Minibinder design against an Algoriphagus response regulator receiver domain

The target is a response regulator receiver domain-containing protein from Algoriphagus.

Target sequence: MSISSQYHRLILVDDDPLVHFLVKKYLLVAGISIEVVSFHDGEEIFQYTSNNSDGNSVILLDLSMPVYSGWHFLNKFQVLDSKIKNRYKIYIMSSSIDPIDQQRVDEFEEILGFLPKPINDEILKKVLL

Starting binder: QHSSEDARRRFKKLLEQIQALRQFRRYLMARGDSSNDEAREELLRFLGEILKKLAEALAAARQ

Predicted complex (target, then binder):
Amino acid sequence: MSISSQYHRLILVDDDPLVHFLVKKYLLVAGISIEVVSFHDGEEIFQYTSNNSDGNSVILLDLSMPVYSGWHFLNKFQVLDSKIKNRYKIYIMSSSIDPIDQQRVDEFEEILGFLPKPINDEILKKVLL
Amino acid sequence: QHSSEDARRRFKKLLEQIQALRQFRRYLMARGDSSNDEAREELLRFLGEILKKLAEALAAARQ
């Protein structure tokens, strides 16, 4: 028995493979049906968003990725056409909230908030349902 | 110096991963059925890998 999300797609962006494993397992055990797309750095997700615009997607984004950070993605995403950007909602995944990061995040209309790591089923239900 | 910062980041990451796995284990235990056996086995494998890395880090620090 499965539950459908308000979003067409969940996009996970984190360099830690455990995060991807746990989110997918929580979705499976909770019975939440949604397409999941996984990326491991900020450049991968940027290329995806600049080339894909069908359906409404929610991105769970880690800021602290090596080489191409979540900030790398956000800075490039910000200058995309609004019709593209409006297809995406973004939550920041973080183990702690830096006040400087909070202030910078407030500049992005598409960012809906912060999610505490570790991500669990209650967080996923809140975001997706 | 540089390797000390890398070691601290790696150690912090391992602790965060342990916390996430413990939370998932509690979640599976609350649901309590055999349909979660595959997830439990995968969890134990991840935990074993993380504990091995932690033991290696502790052994290196005793040098």
């Amino acid at each position: 028995m499965s539950i459908s999300s308000q979003y067409h797609r969940l996009i996970l962006v984190d360099d830690d493979p455990l995060v991807h494993f746990l989110v997918k397992k929580y979705l499976l055990v909770a019975g939440i049906s949604i397409e999941v797309v996984s990326f491991h750095d900020g450049e991968e997700i940027f290329q995806y968003t600049s080339n894909n615009s069908d359906g409404n997607s929610v991105i769970l984004l880690d800021l602290s990725m090596p080489v191409y950070s979540g900030w790398h993605f956000l800075n490039k995403f910000q200058v995309l056409d609004s019709k593209i950007k409006n297809r995406y909602k973004i939550y920041i995944m973080s183990s702690s909230i830096d006040p400087i990061d909070q202030q910078r995040v407030d500049e992005f209309e598409e960012i809906l908030g912060f999610l505490p790591k570790p991500i669990n089923d209650e967080i996923l239900k809140k975001v997706l349902l | 110096q540089h390797s000390s910062e890398d070691a601290r980041r790696r150690f912090k990451k391992l602790l965060e991963q342990i916390q996430a796995l413990r939370q998932f284990r509690r979640y599976l235990m609350a649901r309590g059925d055999s349909s979660n056996d595959e997830a439990r086995e995968e969890l134990l494998r991840f935990l074993g890998e993380i504990l091995k890395k932690l033991a290696e880090a502790l052994a290196a620090a005793r040098q």

None of these binders has been made or tested, and all structures and binding effects are predictions.

Consider L28E, in the binder's first helix. Relative to the baseline (the best design so far, here the starting binder), predicted affinity is neither raised nor lowered. L28 only grazes target V29, and glutamate finds no lasting partner. Contacts elsewhere are both gained and lost, and the substitution is not kept.

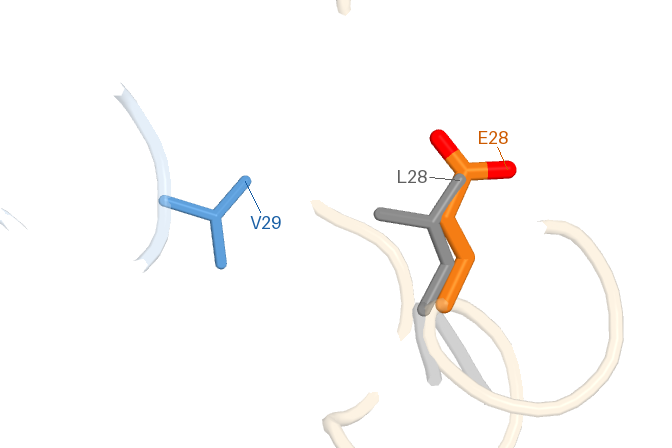
L28E near target V29, with the old side chain in gray, the new one in orange and target residues in blue. Only one of the repeated predictions is pictured each time, with dashes for its possible hydrogen bonds; a bond that most other predictions lack is treated as absent in the text.

For the variant Q17R/A20K/Y27Q, all in the first helix, predicted affinity falls far below the baseline. Q17 hydrogen bonds to target D16 and lies against D16 and L18, A20 sits against target P118, and Y27 covers target Y26, V29 and D121. The variant has no reliably modelled binding mode. Long, charged side chains may crowd the interface, but no single substitution can be blamed.

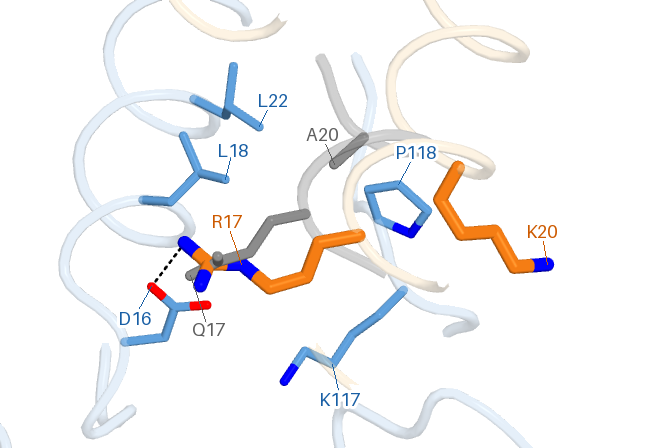
Q17R/A20K with target D16, L18, L22, K117 and P118.

In the presence of Y27N, predicted binding appears diminished. Asparagine still touches target Y26 and hydrogen bonds to it, but no longer reaches V29 or D121. A small polar group seems a poor exchange for a broad ring, even with a new salt bridge from binder R31 to target D121.

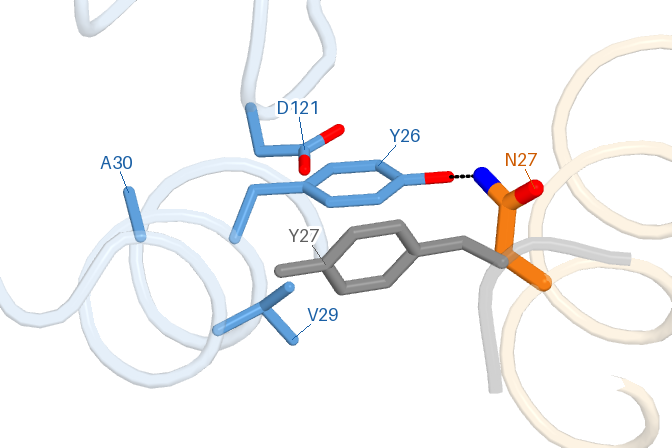
Y27N with target Y26, V29, A30 and D121.

Of the baseline and the E42V variant, neither is predicted to bind better. E42, in the second helix, rests on target F21 and forms a salt bridge with target K25. Valine keeps only the F21 contact, while binder Q23 gains a hydrogen bond to the backbone of target P118. The salt bridge looks dispensable, and the baseline stands.

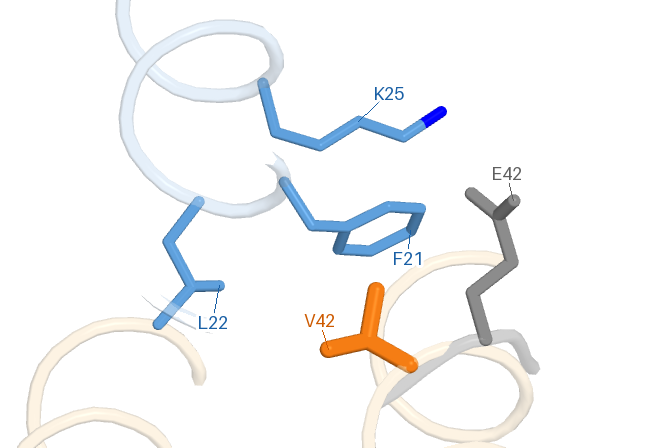
E42V with target F21, L22 and K25.

Consider A39L, also in the second helix. Predicted affinity is raised. Alanine makes no consistent contact, whereas leucine reaches target K25. Lysine has a long hydrocarbon stem beneath its charge, and covering it probably extends the nonpolar interface. A39L joins the baseline.

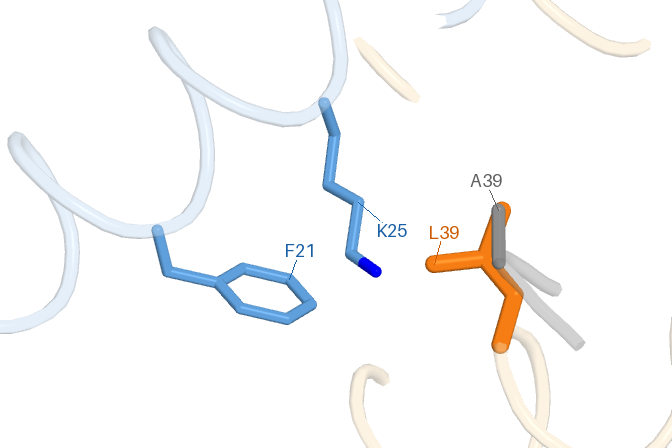
A39L with target F21 and K25.

The Y27F variant matches the baseline in predicted affinity. Phenylalanine lies against target Y26, V29 and D121 just as tyrosine does, which suggests that the ring matters and the hydroxyl adds little. Tyrosine is retained.

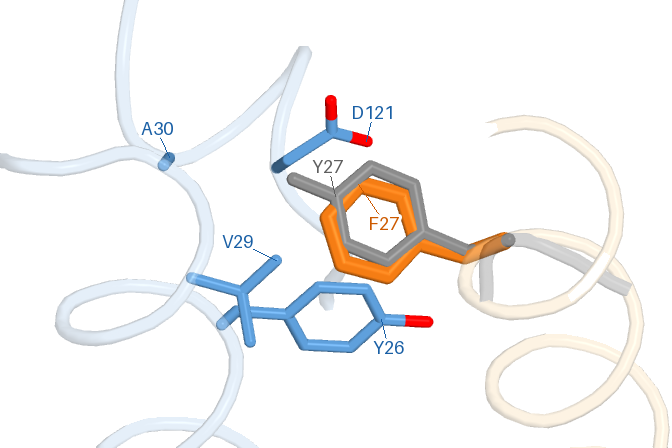
Y27F with target Y26, V29, A30 and D121.

With R31E, in the first helix, modelled binding appears diminished. Arginine touches target V29 and donates a hydrogen bond to its backbone. Glutamate keeps the touch but cannot donate that bond. It also brings a negative charge into the neighborhood of target D121, which may be unfavorable.

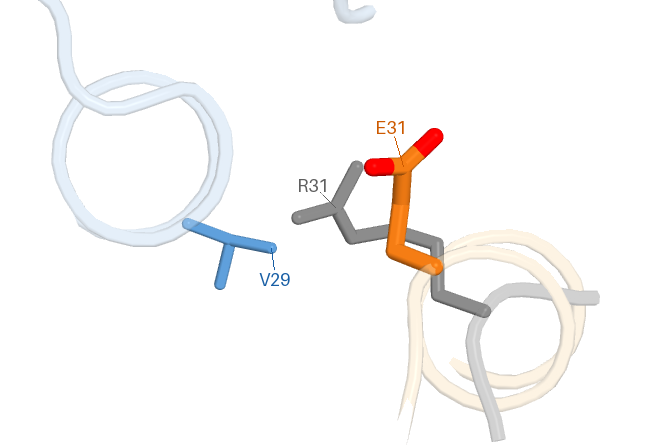
R31E with target V29.

Of the baseline and the F46L variant, the variant is predicted to be the better binder. F46, in the second helix, contacts target L18 and F21, while leucine contacts F21 alone. Elsewhere, binder Q23 gains a hydrogen bond to target Y26, and binder R31 loses its bond to the target V29 backbone. The smaller side chain may let the helices settle better, though the contacts do not clearly explain the gain. F46L is carried forward.

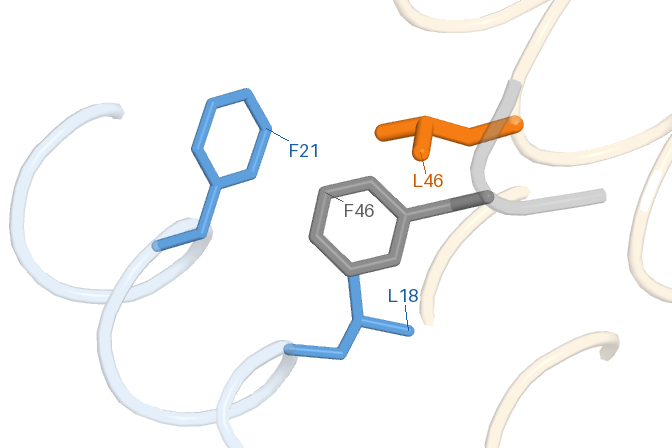
F46L with target L18 and F21.

Consider R31H. Predicted affinity is essentially unchanged, and the baseline stays. Arginine now only rests against target V29, and histidine gives up that contact at no apparent cost. This hints that the earlier penalty for glutamate owes more to its charge than to the absence of arginine.

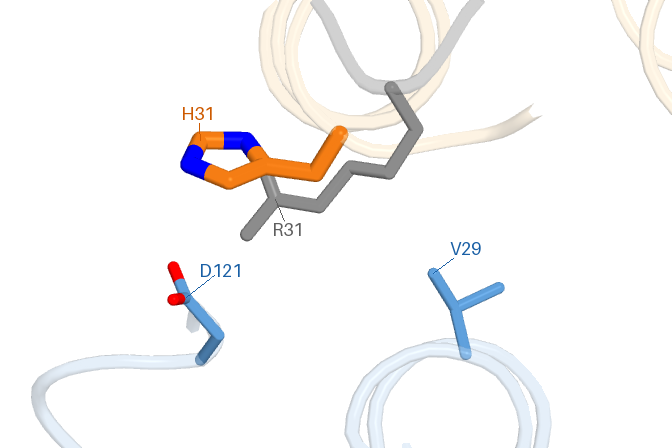
R31H with target V29 and D121.

For the E42Q variant, predicted affinity is level with the baseline. Glutamate, which in this baseline has no salt bridge to target K25, and glutamine both lie against target F21. As with valine, the contact seems not to need a negative charge. E42 remains.

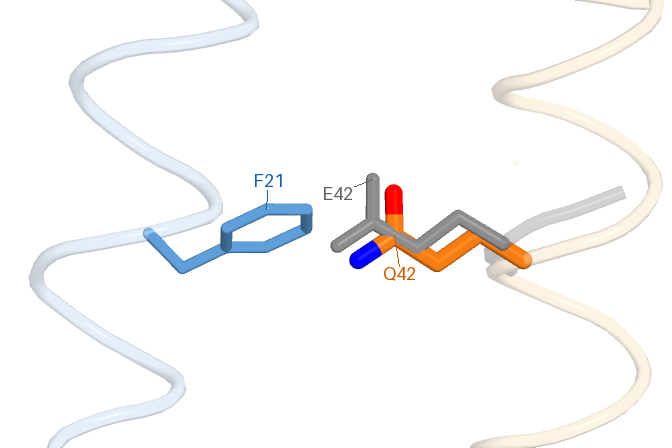
E42Q with target F21.

In the presence of L21Q, in the first helix, predicted binding is greatly diminished. Leucine nestles against target L18, whereas glutamine only brushes target L22. The likely cause is the loss of a close hydrophobic fit, with a polar amide left in nonpolar surroundings.

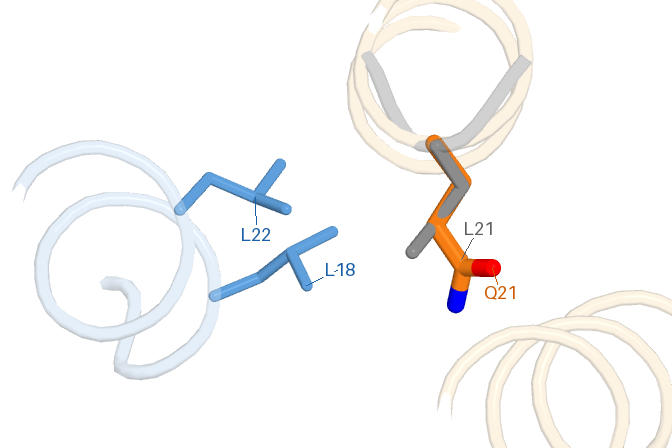
L21Q with target L18 and L22.

Between the baseline and the Y27H variant, the prediction favors the baseline. Histidine keeps the contacts with target Y26 and D121 but misses V29. Binder Q23 and L28 also lose their packing against target P118 and V29, respectively. A smaller, more polar ring apparently covers this patch less well than tyrosine or phenylalanine.

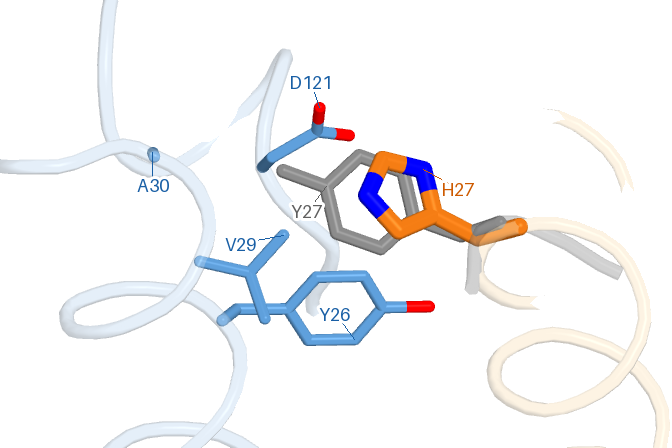
Y27H with target Y26, V29, A30 and D121.

Consider L21K. Predicted affinity drops steeply. The leucine contact with target L18 gives way to a complex that cannot be modelled with confidence. Burying a charge against a hydrophobic surface is costly, a plausible explanation that agrees with the glutamine result.

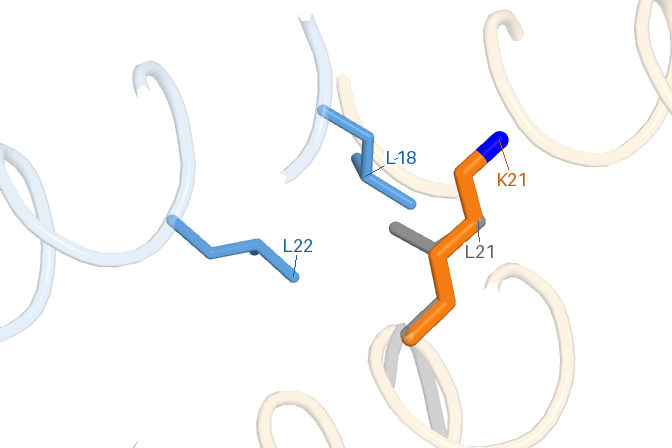
L21K with target L18 and L22.

The variant L21E/N36S/E42R has far lower predicted affinity than the baseline. In the baseline, L21 meets target L18, the loop residue N36 skims target V29, and E42 meets target F21. The variant's placement on the target is uncertain. L21E is the natural suspect given the other substitutions at that position, but this trial does not isolate it.

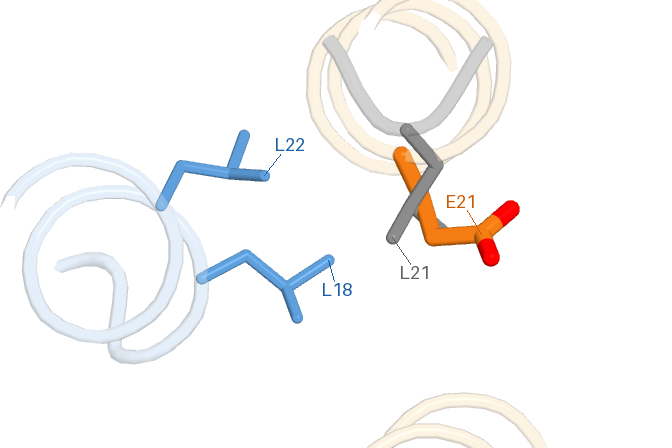
L21E with target L18 and L22.

With K13R/R31H/I50A, predicted binding appears enhanced. K13, in the first helix, forms a salt bridge with target D15, touches D16 and lies near the like charge of target K117. Arginine, with its broad guanidinium group, bridges to both aspartates. H31 only grazes target V29, and shortening I50 in the second helix removes a marginal contact with target L18. The extra salt bridge is a plausible source of the gain, and R31H alone is neutral, but K13R and I50A are not tried separately. All three enter the baseline.

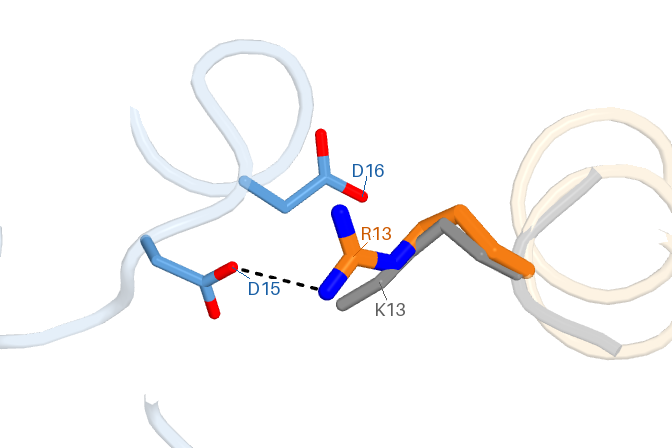
K13R with target D15 and D16.

Of the baseline and the L58Q variant, neither has the edge in predicted binding. Position 58 lies late in the second helix, where neither leucine nor glutamine engages the target, which probably explains the indifference. The substitution is not kept.

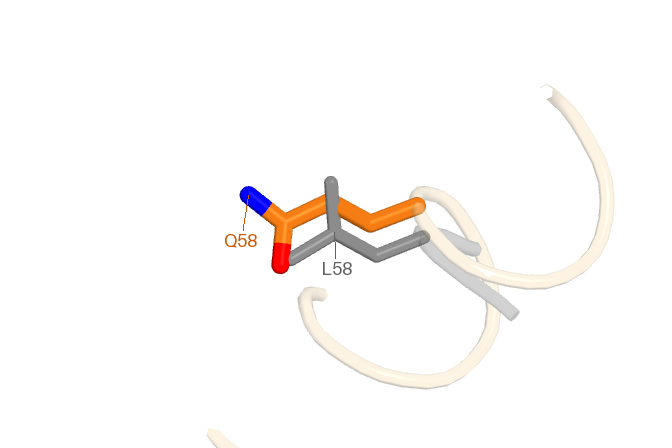
L58Q, with no target residue close enough to be drawn.

Consider Y27F/L44N/K53R. Predicted affinity stays about the same, and the baseline holds. Phenylalanine again preserves the contacts with target Y26, V29 and D121, and binder H31 comes to rest against V29. Positions 44 and 53, in the second helix, make no regular target contact before or after.

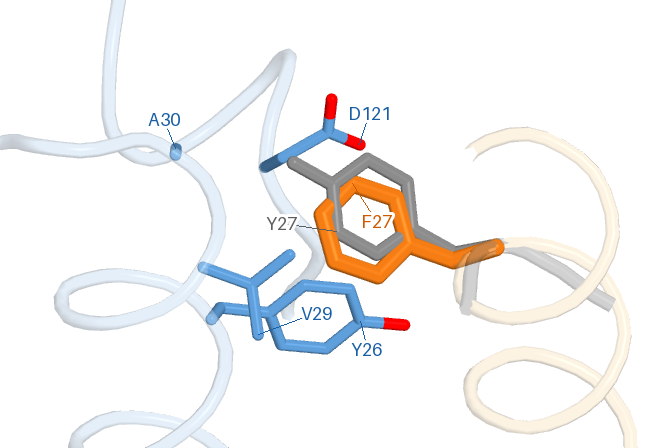
Y27F with target Y26, V29, A30 and D121.

For the L21Y variant, predicted affinity is sharply decreased from the baseline. Tyrosine loses leucine's contact with target L18 and forms no stable replacement. Binder L43 picks up target F21 and L22, and binder L46 picks up target L18, but binder R13 loses its salt bridge to target D16 and binder L28 leaves target V29. The bulky ring probably shifts the interface, so size seems to matter here as well as polarity.

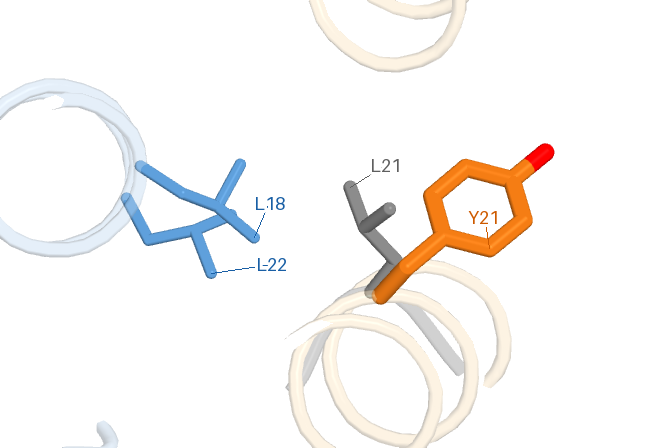
L21Y with target L18 and L22.

The best design overall carries K13R/R31H/A39L/F46L/I50A. It is predicted to bind far better than the starting binder, with a confidently modelled interface.

Final binder: QHSSEDARRRFKRLLEQIQALRQFRRYLMAHGDSSNDELREELLRLLGEALKKLAEALAAARQ

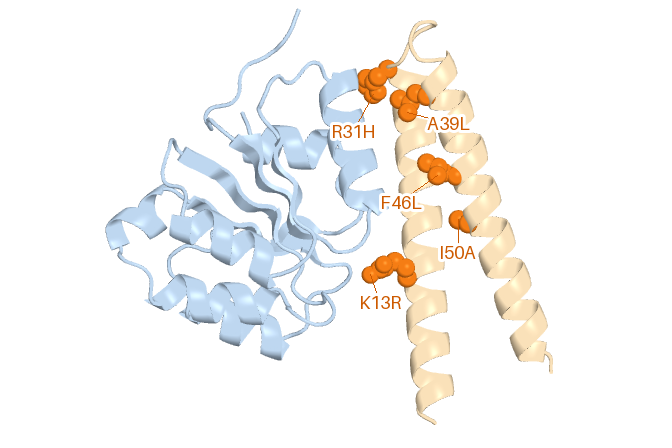
The final complex, with the target in pale blue, the binder in pale orange and side chains that differ from the start as orange spheres.

The predictions favor a binder whose first helix covers the target's largely hydrophobic surface from L18 to V29. Binder position 21 is the most demanding of those tried, with leucine against target L18 far ahead of glutamine, lysine or tyrosine. Position 27 prefers a large aromatic ring, tyrosine or phenylalanine, over target Y26, V29 and D121. Between them, binder F24 contacts target L22, K25 and Y26, although it is never varied.

On the second helix, the predictions favor leucine at 39, against target F21 and K25, and leucine over phenylalanine at 46, against F21. Position 42 also rests on F21 and accepts glutamate, glutamine or valine. Around this core, the best design pairs binder R13 with target D15 and D16, a benefit seen only in combination. Binder E16, Q17 and Q23 supply hydrogen bonds to target S95, D16 and Y26, respectively, and binder A20 sits against target P118.

The predictions argue against polar, charged or bulky residues at binder position 21, smaller polar residues at 27, and glutamate at 31. Long, basic residues at 17 and 20 also merit caution, though they appear only together with Y27Q. The substitutions tried at 28, 44, 53 and 58, at or beyond the rim of the interface, make little predicted difference.